A phenylalanine on one strand of the target sat where the two antibody chains met in the starting model, with the heavy chain bonded to its backbone and the light chain packed against it. The target was a PepSY domain-containing protein from Lactobacillaceae, possibly just one domain of it, and the binder was an antibody Fv. Every structure here was predicted, and every outcome was inferred from those structures without any measurement.

Target: MGNLATVTPAETMKLVSLFRKNGFRGEYASIAHCETGGEDYTVVMVDAKTSVKGLFHASLADHTIQFQHVITN

Starting design: VH: QVQLQQPGAELVKPGASVKLSCKASGYSFKYSDMNWVKQRPGQGLEWIGNVSPYRNTINYNEKFKNKATLTVDTSSSTAYMQLSSLTSDDSAFYYCVRNYGNGLEYWGQGTLVTVSA VL: EIVMTQAAPSVPVTPGESVSISCRSSKSLLLYFGLTLLNWFLQRPGQSPQLLIYRISKRASGVPDRFSGSGSETAFTLRTSRVEAEDVGVYYCMQNVEFPYTFGSGTKLELK

Computed backbone of the complex, before any changes:
Amino acid sequence: MGNLATVTPAETMKLVSLFRKNGFRGEYASIAHCETGGEDYTVVMVDAKTSVKGLFHASLADHTIQFQHVITN
Amino acid sequence: QVQLQQPGAELVKPGASVKLSCKASGYSFKYSDMNWVKQRPGQGLEWIGNVSPYRNTINYNEKFKNKATLTVDTSSSTAYMQLSSLTSDDSAFYYCVRNYGNGLEYWGQGTLVTVSA
Amino acid sequence: EIVMTQAAPSVPVTPGESVSISCRSSKSLLLYFGLTLLNWFLQRPGQSPQLLIYRISKRASGVPDRFSGSGSETAFTLRTSRVEAEDVGVYYCMQNVEFPYTFGSGTKLELK
Repeated sequence: MGNLATVTPAETMKLVSLFRKNGFRGEYASIAHCETGGEDYTVVMVDAKTSVKGLFHASLADHTIQFQHVITN
Repeated sequence: QVQLQQPGAELVKPGASVKLSCKASGYSFKYSDMNWVKQRPGQGLEWIGNVSPYRNTINYNEKFKNKATLTVDTSSSTAYMQLSSLTSDDSAFYYCVRNYGNGLEYWGQGTLVTVSA
Repeated sequence: EIVMTQAAPSVPVTPGESVSISCRSSKSLLLYFGLTLLNWFLQRPGQSPQLLIYRISKRASGVPDRFSGSGSETAFTLRTSRVEAEDVGVYYCMQNVEFPYTFGSGTKLELK
């Protein structure tokens, strides 16, 4: 994902709030815009118990979160 | 308001191909996965595959990887499924379905494909 | 592939009764991050499937609160209280934990 834009602290707070309201639990390893100037984000969460990383798409415009897949390397 | 518009029916001959369309409106097409589901009349549901337009990725059910080809045209917010080498086993309803909030919430009305000589 | 089993092909009901429909998965649907990706659909005669419940227990938009879902890991239940005539149709469970996504074979809710 080629990203030139930095996610602001305000955007981060909104995204964390959205994830918590939807019942997702974990730490946030990264948050990035899907494209410059957009309200769509790629979010990587880490599960606190297992350290498994998950990839999510989030939209602040639509107030939606979609789990994509577990990240395996 | 989310809408997925599909043609109502397609009559095709055995051995031919057909390309089914699903025109989306009322949401950000690029950032939602589009799924396709098959249902033979009076029978259950089978997931064919999906496309993520943003990620430019396609996932197929192995059963359909040599039957179906999924594409999207983001500029027209339209998803396509081409079915090849049609036989009577391909006669079915085919639905496009938008992922929303980790559910398959928004369904098209389906296209009835009838394969008949 | 995860097999979704609905043991009852049909359930006869009288309007106003409460009914439960069961679904089992061949593999745990419990994911990390608090996720369990188990969905329920209703297909009324002549219509497209309609999402009722996602993530085990969350009602989709516009779904009446007489519908509820519960379950854990491999065993899931859809319940509807005070069954109405419009609740007649085929109920499917579905998992979207891993590809291919798979549906149960369906349970038809029929009026007596």

Numbering runs sequentially along each chain rather than following an antibody scheme. Binder residues are marked VH or VL, and unmarked ones belong to the target. Each round was compared with the baseline, the best design up to then.

Round 1 combined VH G101M/L104F with VL L31F. In CDR-H3, VH G101 grazed I65 and Q66 and VH L104 had no steady contact, while VL L31 in CDR-L1 packed on F67. The set was predicted to boost binding and became the baseline. VH M101 lay against T64 and I65, VL F31 stayed on F67, and VH F104 made no lasting contact. More nonpolar surface against this strand may have helped, though no substitution was isolated.

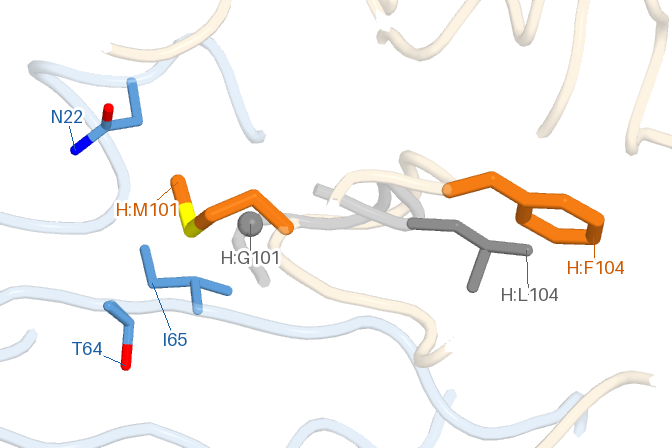
VH G101M/L104F near N22, T64 and I65, with old side chains in gray, new ones in orange and target residues in blue. Only one of the repeated predictions is pictured each time, with dashes for its possible hydrogen bonds; only those that persist from model to model count as bonds in the text.

Round 2 tried VH Y31F with VL F33G/R55W. VH Y31 touched C34 and H57 and hydrogen-bonded to E35, and VL R55 met F24 and the N22 backbone. VL F33 nestled among M45, V46, D47, V52, K53, G54, F56 and F67, its backbone bonded to R25 and D47. The calculation strongly disfavored this variant. No reliable pose emerged, and removing such a well-surrounded ring was the likeliest cause.

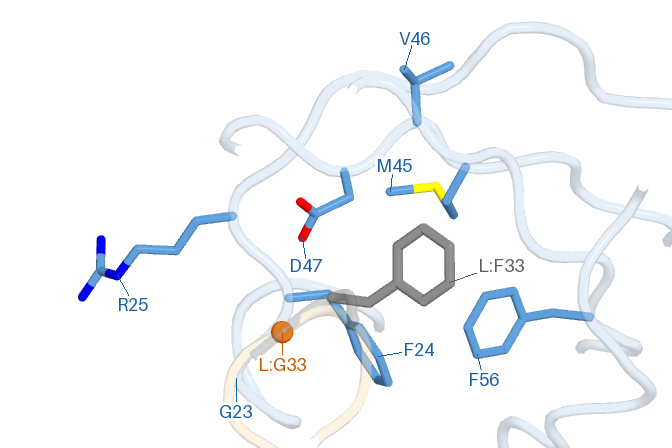
VL F33G with G23, F24, R25, M45, V46, D47 and F56.

In round 3, VH Y100L/N102E accompanied VL F33M. VH Y100 rested on T64, VH N102 bonded to the F67 backbone, and VL F33 filled its pocket. Binding was predicted to diminish sharply. VH L100 kept T64, but VH E102 only skimmed the strand. VL M33 retained both backbone bonds yet no longer reached V52, K53, G54 or F67, suggesting that a flexible chain filled the space less well than a ring.

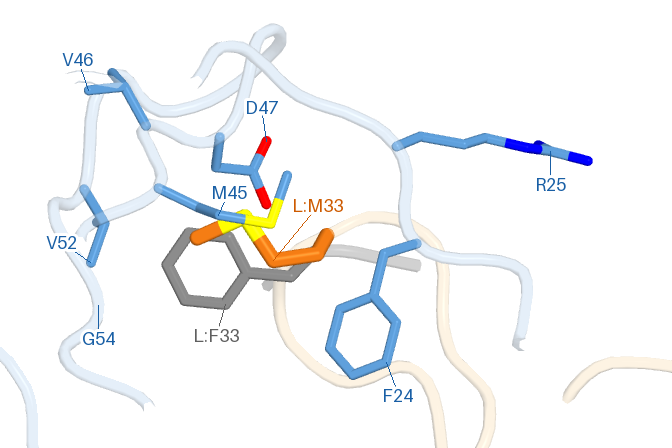
VL F33M with F24, R25, M45, V46, D47, V52 and G54.

Round 4 paired VH N99T, where asparagine brushed Q66, with VL V97L, a CDR-L3 position with no steady target contact. The pair was predicted to be beneficial and was carried forward. Neither new side chain gained a contact, but VH M101 picked up F24 and a backbone bond to I65, and VH Y27 reached D62. Any benefit was probably indirect, through loop shape.

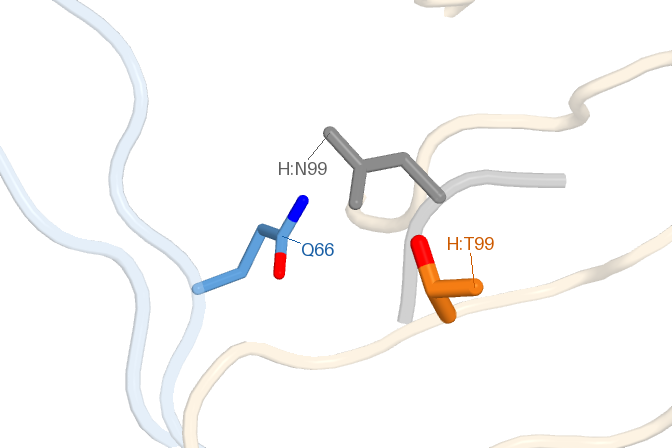
VH N99T beside Q66.

Round 5 made VH Y31F and VL Y32H/R55K. VH Y31 now packed on C34, D40 and H57, VL Y32 covered D47, T50 and V52, and VL R55 still met N22 and F24. These substitutions were predicted to diminish binding. VH F31 lost D40, while both VL replacements kept their partners and VL H32 added a hydrogen bond to T50. The missing hydroxyl may have mattered near an acidic residue, but the contacts explained little.

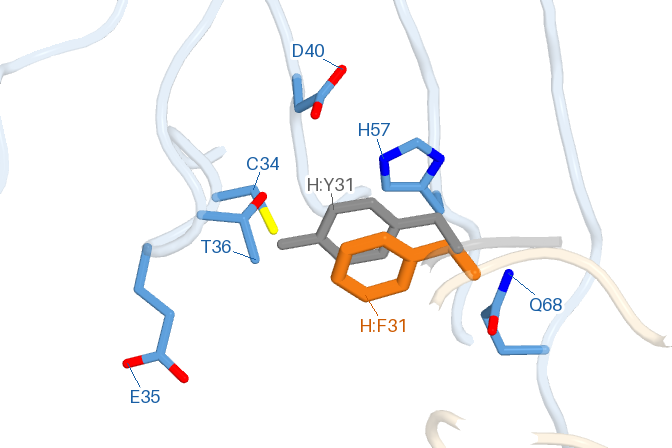
VH Y31F with C34, E35, T36, D40, H57 and Q68.

Round 6 tested VH N102Y/F104N. In this baseline, VH N102 touched N22, T64 and I65 and bonded to the H63 and I65 backbones, and VH F104 packed on H63 and T64. The calculation disfavored the pair. VH Y102 met F24 and held I65 but gave up the H63 bond, and VH N104 scarcely reached T64. CDR-H3 seemed to have loosened its hold on that stretch.

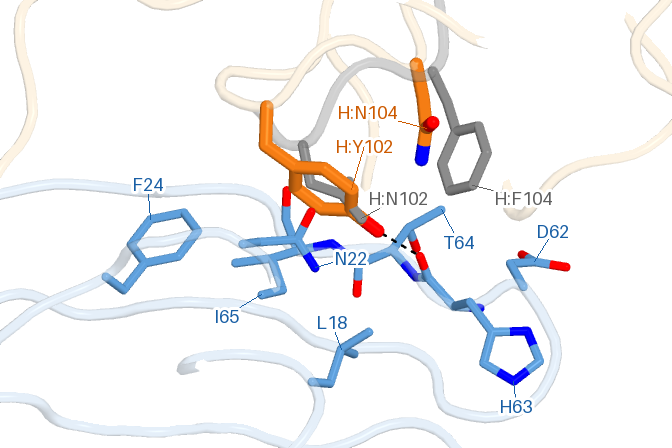
VH N102Y/F104N with L18, N22, F24, D62, H63, T64 and I65.

Round 7 joined VH R55K to VL Y32M/G34P. VH R55 in CDR-H2 bonded to Q68 and packed on H69, VL Y32 covered D47, T50 and V52, and VL G34 lay lightly against G23, R25 and D47. The prediction was strongly deleterious. The pose shifted, VH K55 lost steady contact, and VL M32 moved toward M45 and V46. VL P34 packed on G23 and F24, but its rigid backbone may have distorted the loop.

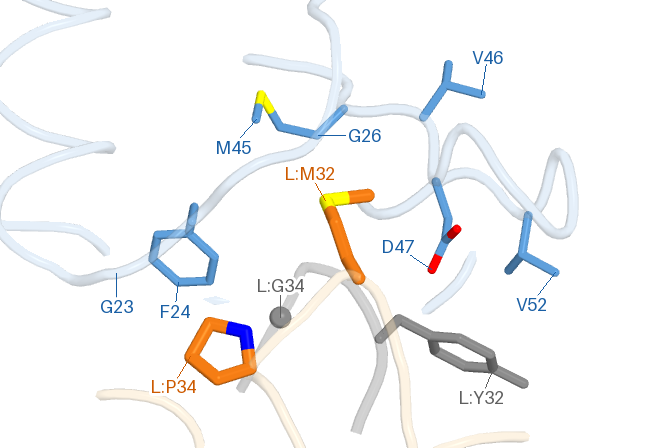
VL Y32M/G34P with G23, F24, G26, M45, V46, D47 and V52.

Round 8 brought VH S28T/N56G. VH S28 in CDR-H1 hydrogen-bonded to D40, and VH N56 had no steady partner. Binding was predicted to diminish. VH T28 merely grazed D40 and D62, and VH G56 stayed out of contact. Threonine's extra methyl group may have turned the hydroxyl away from the aspartate.

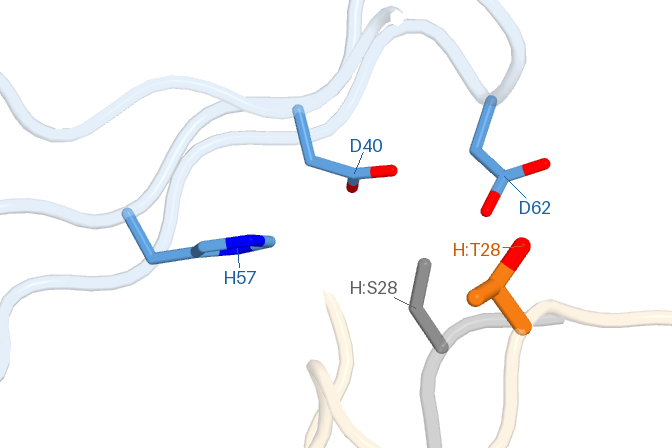
VH S28T with D40, H57 and D62.

In round 9, VH S52H/G103S replaced a serine that brushed Q68 and a glycine with no steady contact. This was predicted to be deleterious. VH H52 packed on Q68 and hydrogen-bonded to it, but VH Y54 lost that same partner, and VH S103 gained nothing. The contacts offered no clear explanation.

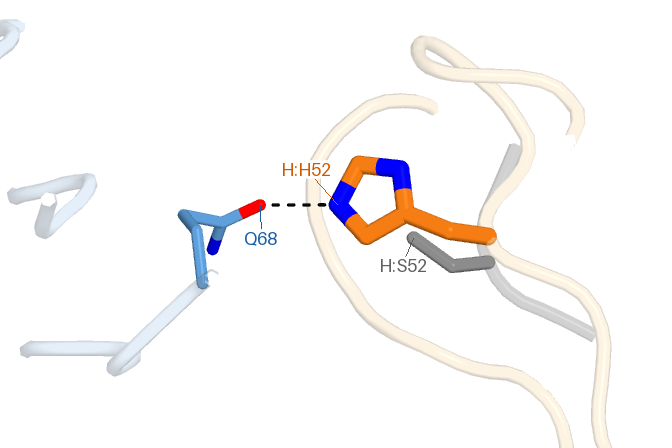
VH S52H beside Q68.

Round 10 used VH S28T/R55Y, at the positions bonded to D40 and Q68 respectively. The calculation disfavored it by a wide margin. In a shifted pose, VH Y55 packed on T42, L55 and Q68 and bonded to H57, while VH T28 left the target. Giving up the bonds to D40 and Q68 together may have outweighed the new packing.

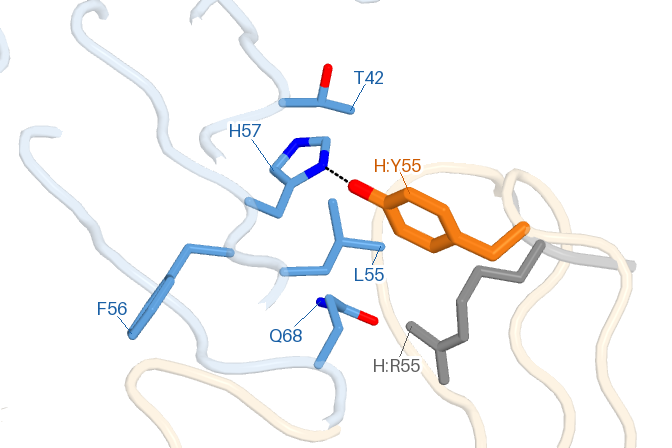
VH R55Y with T42, L55, F56, H57 and Q68, the old binder laid onto the new pose.

Round 11 combined VH F104T with VL F33M/G34Q. VH F104 lay on H63 and T64, VL F33 occupied the pocket around M45 and F56, and VL G34 skirted its rim. A large loss of binding was predicted. The pose moved, VH T104 lost contact, and VL Q34 added nothing. VL M33 kept only M45, V46 and F56, without either backbone bond, again suggesting a poorer fit for methionine.

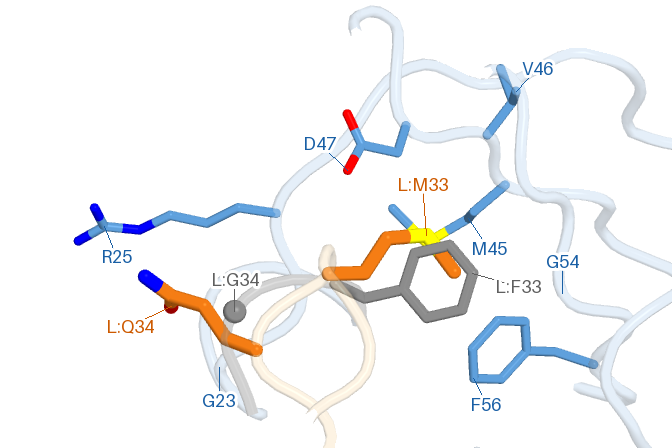
VL F33M/G34Q with G23, R25, M45, V46, D47, G54 and F56.

Round 12 tried VH Y27N with VL F33L/L35I. The original residues packed on D62, the M45 pocket and F24, respectively. The set was predicted to be severely deleterious. Without a trustworthy pose, the reason remained a guess, but branched aliphatic side chains may not have reproduced the shape of CDR-L1.

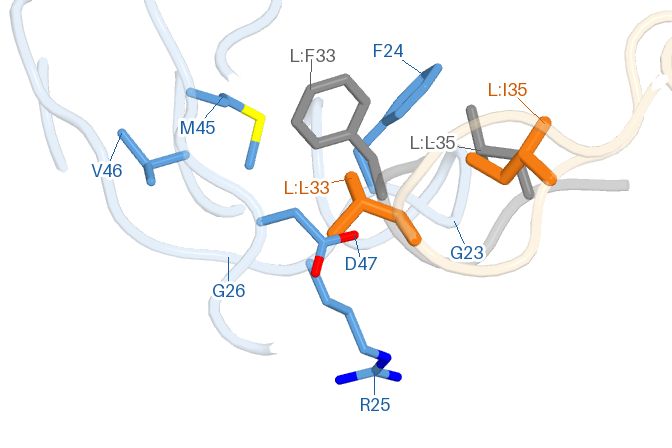
VL F33L/L35I with G23, F24, R25, G26, M45, V46 and D47.

Round 13 made VH F104S and VL F33Y/G34Y, revisiting the contact with H63 and T64, the pocket ring and the glycine at its rim. Binding was predicted to diminish greatly. VH S104 barely reached T64, although VL Y33 kept its backbone bonds and added hydrogen bonds to the M45 and G54 backbones, and VL Y34 packed on R25. Burying a hydroxyl, replacing the glycine or losing the VH ring could each have been costly.

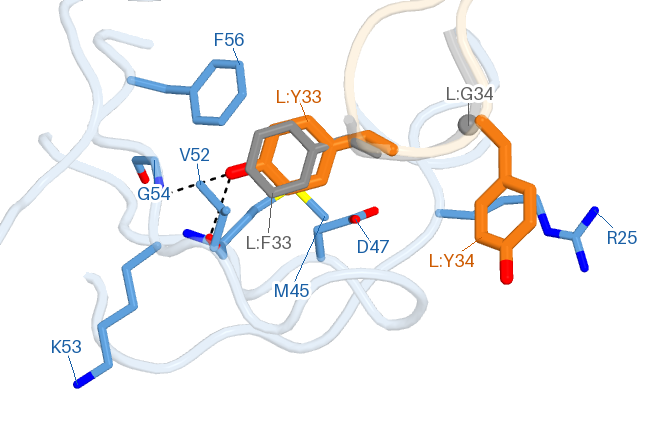
VL F33Y/G34Y with R25, M45, D47, V52, K53, G54 and F56.

Round 14 tested VH Y31A/N102E with VL Y32N. The tyrosines covered C34, D40 and H57 on the VH side and D47, T50 and V52 on the VL side, while VH N102 bonded to H63 and I65. The calculation disfavored the combination. VH A31 made only glancing contacts, VH E102 moved to F24 and F67, and VL N32 bonded to T50. New polar contacts apparently did not repay the lost aromatic surface.

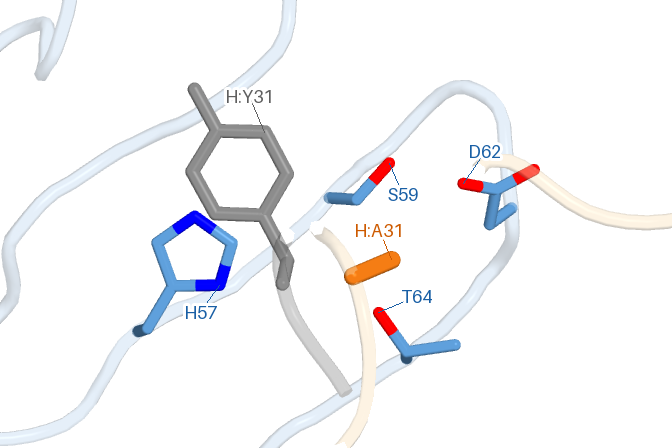
VH Y31A with H57, S59, D62 and T64, the old binder laid onto the new pose.

Round 15 introduced VH D33N/M34Y/R55Y. VH D33 brushed Q66, VH M34 had no steady contact, and VH R55 held Q68 and H69. The trio was predicted to boost binding and became the baseline. VH Y55 spread over T42, L55, H57 and Q68 and bonded to H57, VH N33 bonded to Q68, and VH Y54 engaged C34. VH Y34 stayed off the target. Since the same tyrosine at VH 55 accompanied a large predicted loss in round 10, context evidently mattered. Here VH S28 was retained, and VH N33 may have replaced the arginine's bond to Q68.

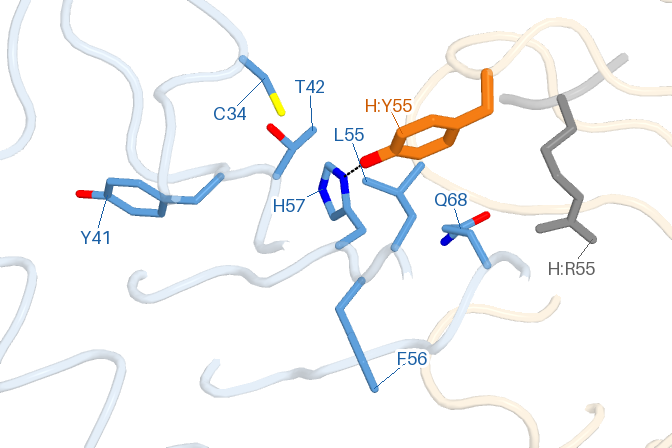
VH R55Y with C34, Y41, T42, L55, F56, H57 and Q68.

Round 16 applied VH N33D/P53L/N102G. VH N33 bonded to Q68, VH P53 had no steady contact, and VH N102 now packed on and bonded to Q66 and F67. The outcome was predicted to be highly deleterious. VH D33 and VH L53 made no lasting contact, VH G102 only grazed Q66, and VH Y31 lost its contacts with C34, E35 and D40. Removing two polar anchors on one strand plausibly unsettled the heavy chain.

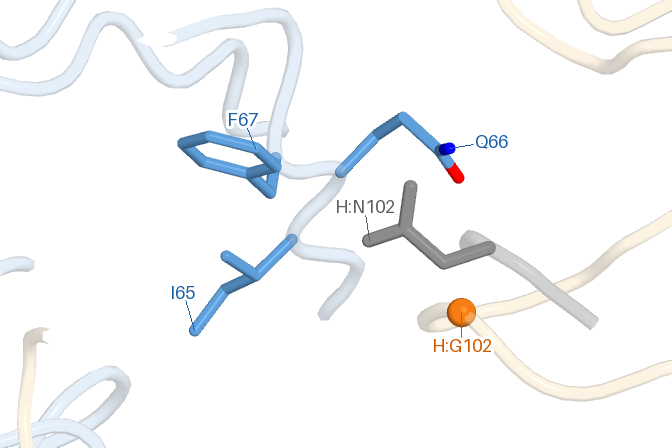
VH N102G with I65, Q66 and F67.

Round 17 paired VH Y55L with VL Y32G. One tyrosine spanned T42, L55, H57 and Q68, and the other covered D47, T50 and V52. The calculation heavily disfavored the pair. No dependable pose was found, perhaps because both chains lost a broad aromatic contact at once.

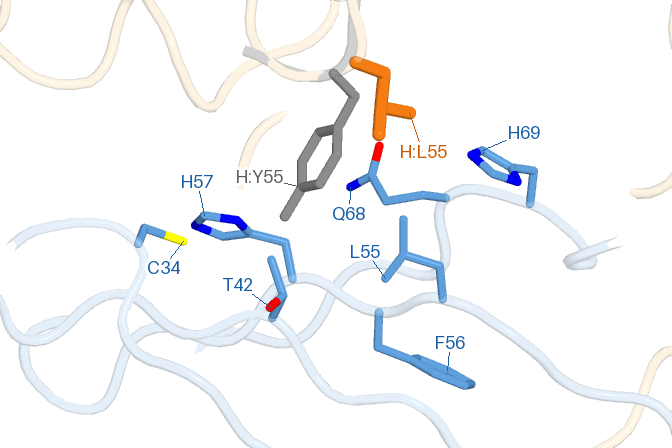
VH Y55L with C34, T42, L55, F56, H57, Q68 and H69, the variant laid onto the earlier design's pose.

The best design overall came from round 15 and carried VH D33N/M34Y/R55Y/N99T/G101M/L104F and VL L31F/V97L. It had a confidently modelled interface and was predicted to bind far better than the start.

Final design: VH: QVQLQQPGAELVKPGASVKLSCKASGYSFKYSNYNWVKQRPGQGLEWIGNVSPYYNTINYNEKFKNKATLTVDTSSSTAYMQLSSLTSDDSAFYYCVRTYMNGFEYWGQGTLVTVSA VL: EIVMTQAAPSVPVTPGESVSISCRSSKSLLFYFGLTLLNWFLQRPGQSPQLLIYRISKRASGVPDRFSGSGSETAFTLRTSRVEAEDVGVYYCMQNLEFPYTFGSGTKLELK

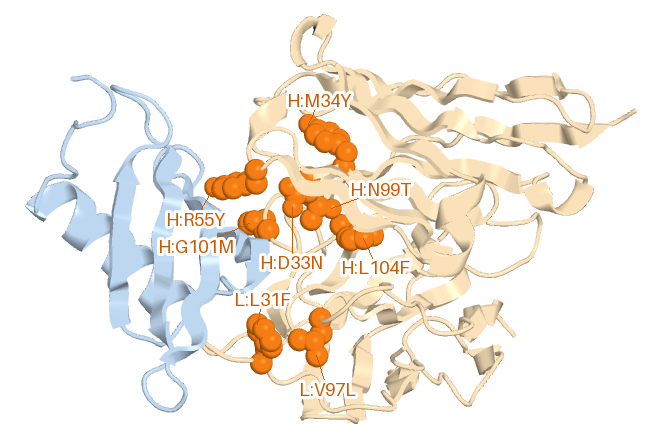
The final complex, with the target in pale blue, the binder in pale orange and side chains that differ from the start as orange spheres.

Taken together, the predictions favored a phenylalanine at VL 33 in the pocket lined by M45, V46, G54 and F56, with its backbone bonded to R25. Every variant replacing it fared far worse, although each carried other substitutions too. Around it, the preferred arrangement had tyrosine at VL 32 over D47, T50 and V52, glycine at VL 34, hydrophobic side chains at VL 31 and 35 against F67 and F24, and arginine at VL 55 reaching the N22 backbone.

On the heavy chain, the calculation favored CDR-H3 lying along T64 to F67, with backbone bonds to Q66, methionine at VH 101, asparagine at VH 102 and phenylalanine at VH 104. Tyrosines at VH 31, 54 and 55 covered the face from C34 to H57, supported by VH K30 pairing with E35 and VH N33 bonding to Q68. The changes to avoid, by these predictions, were shrinking the aromatics, enlarging VL G34 or VH S28, and placing acidic residues at VH 33 or 102, with the caution that none was tested alone.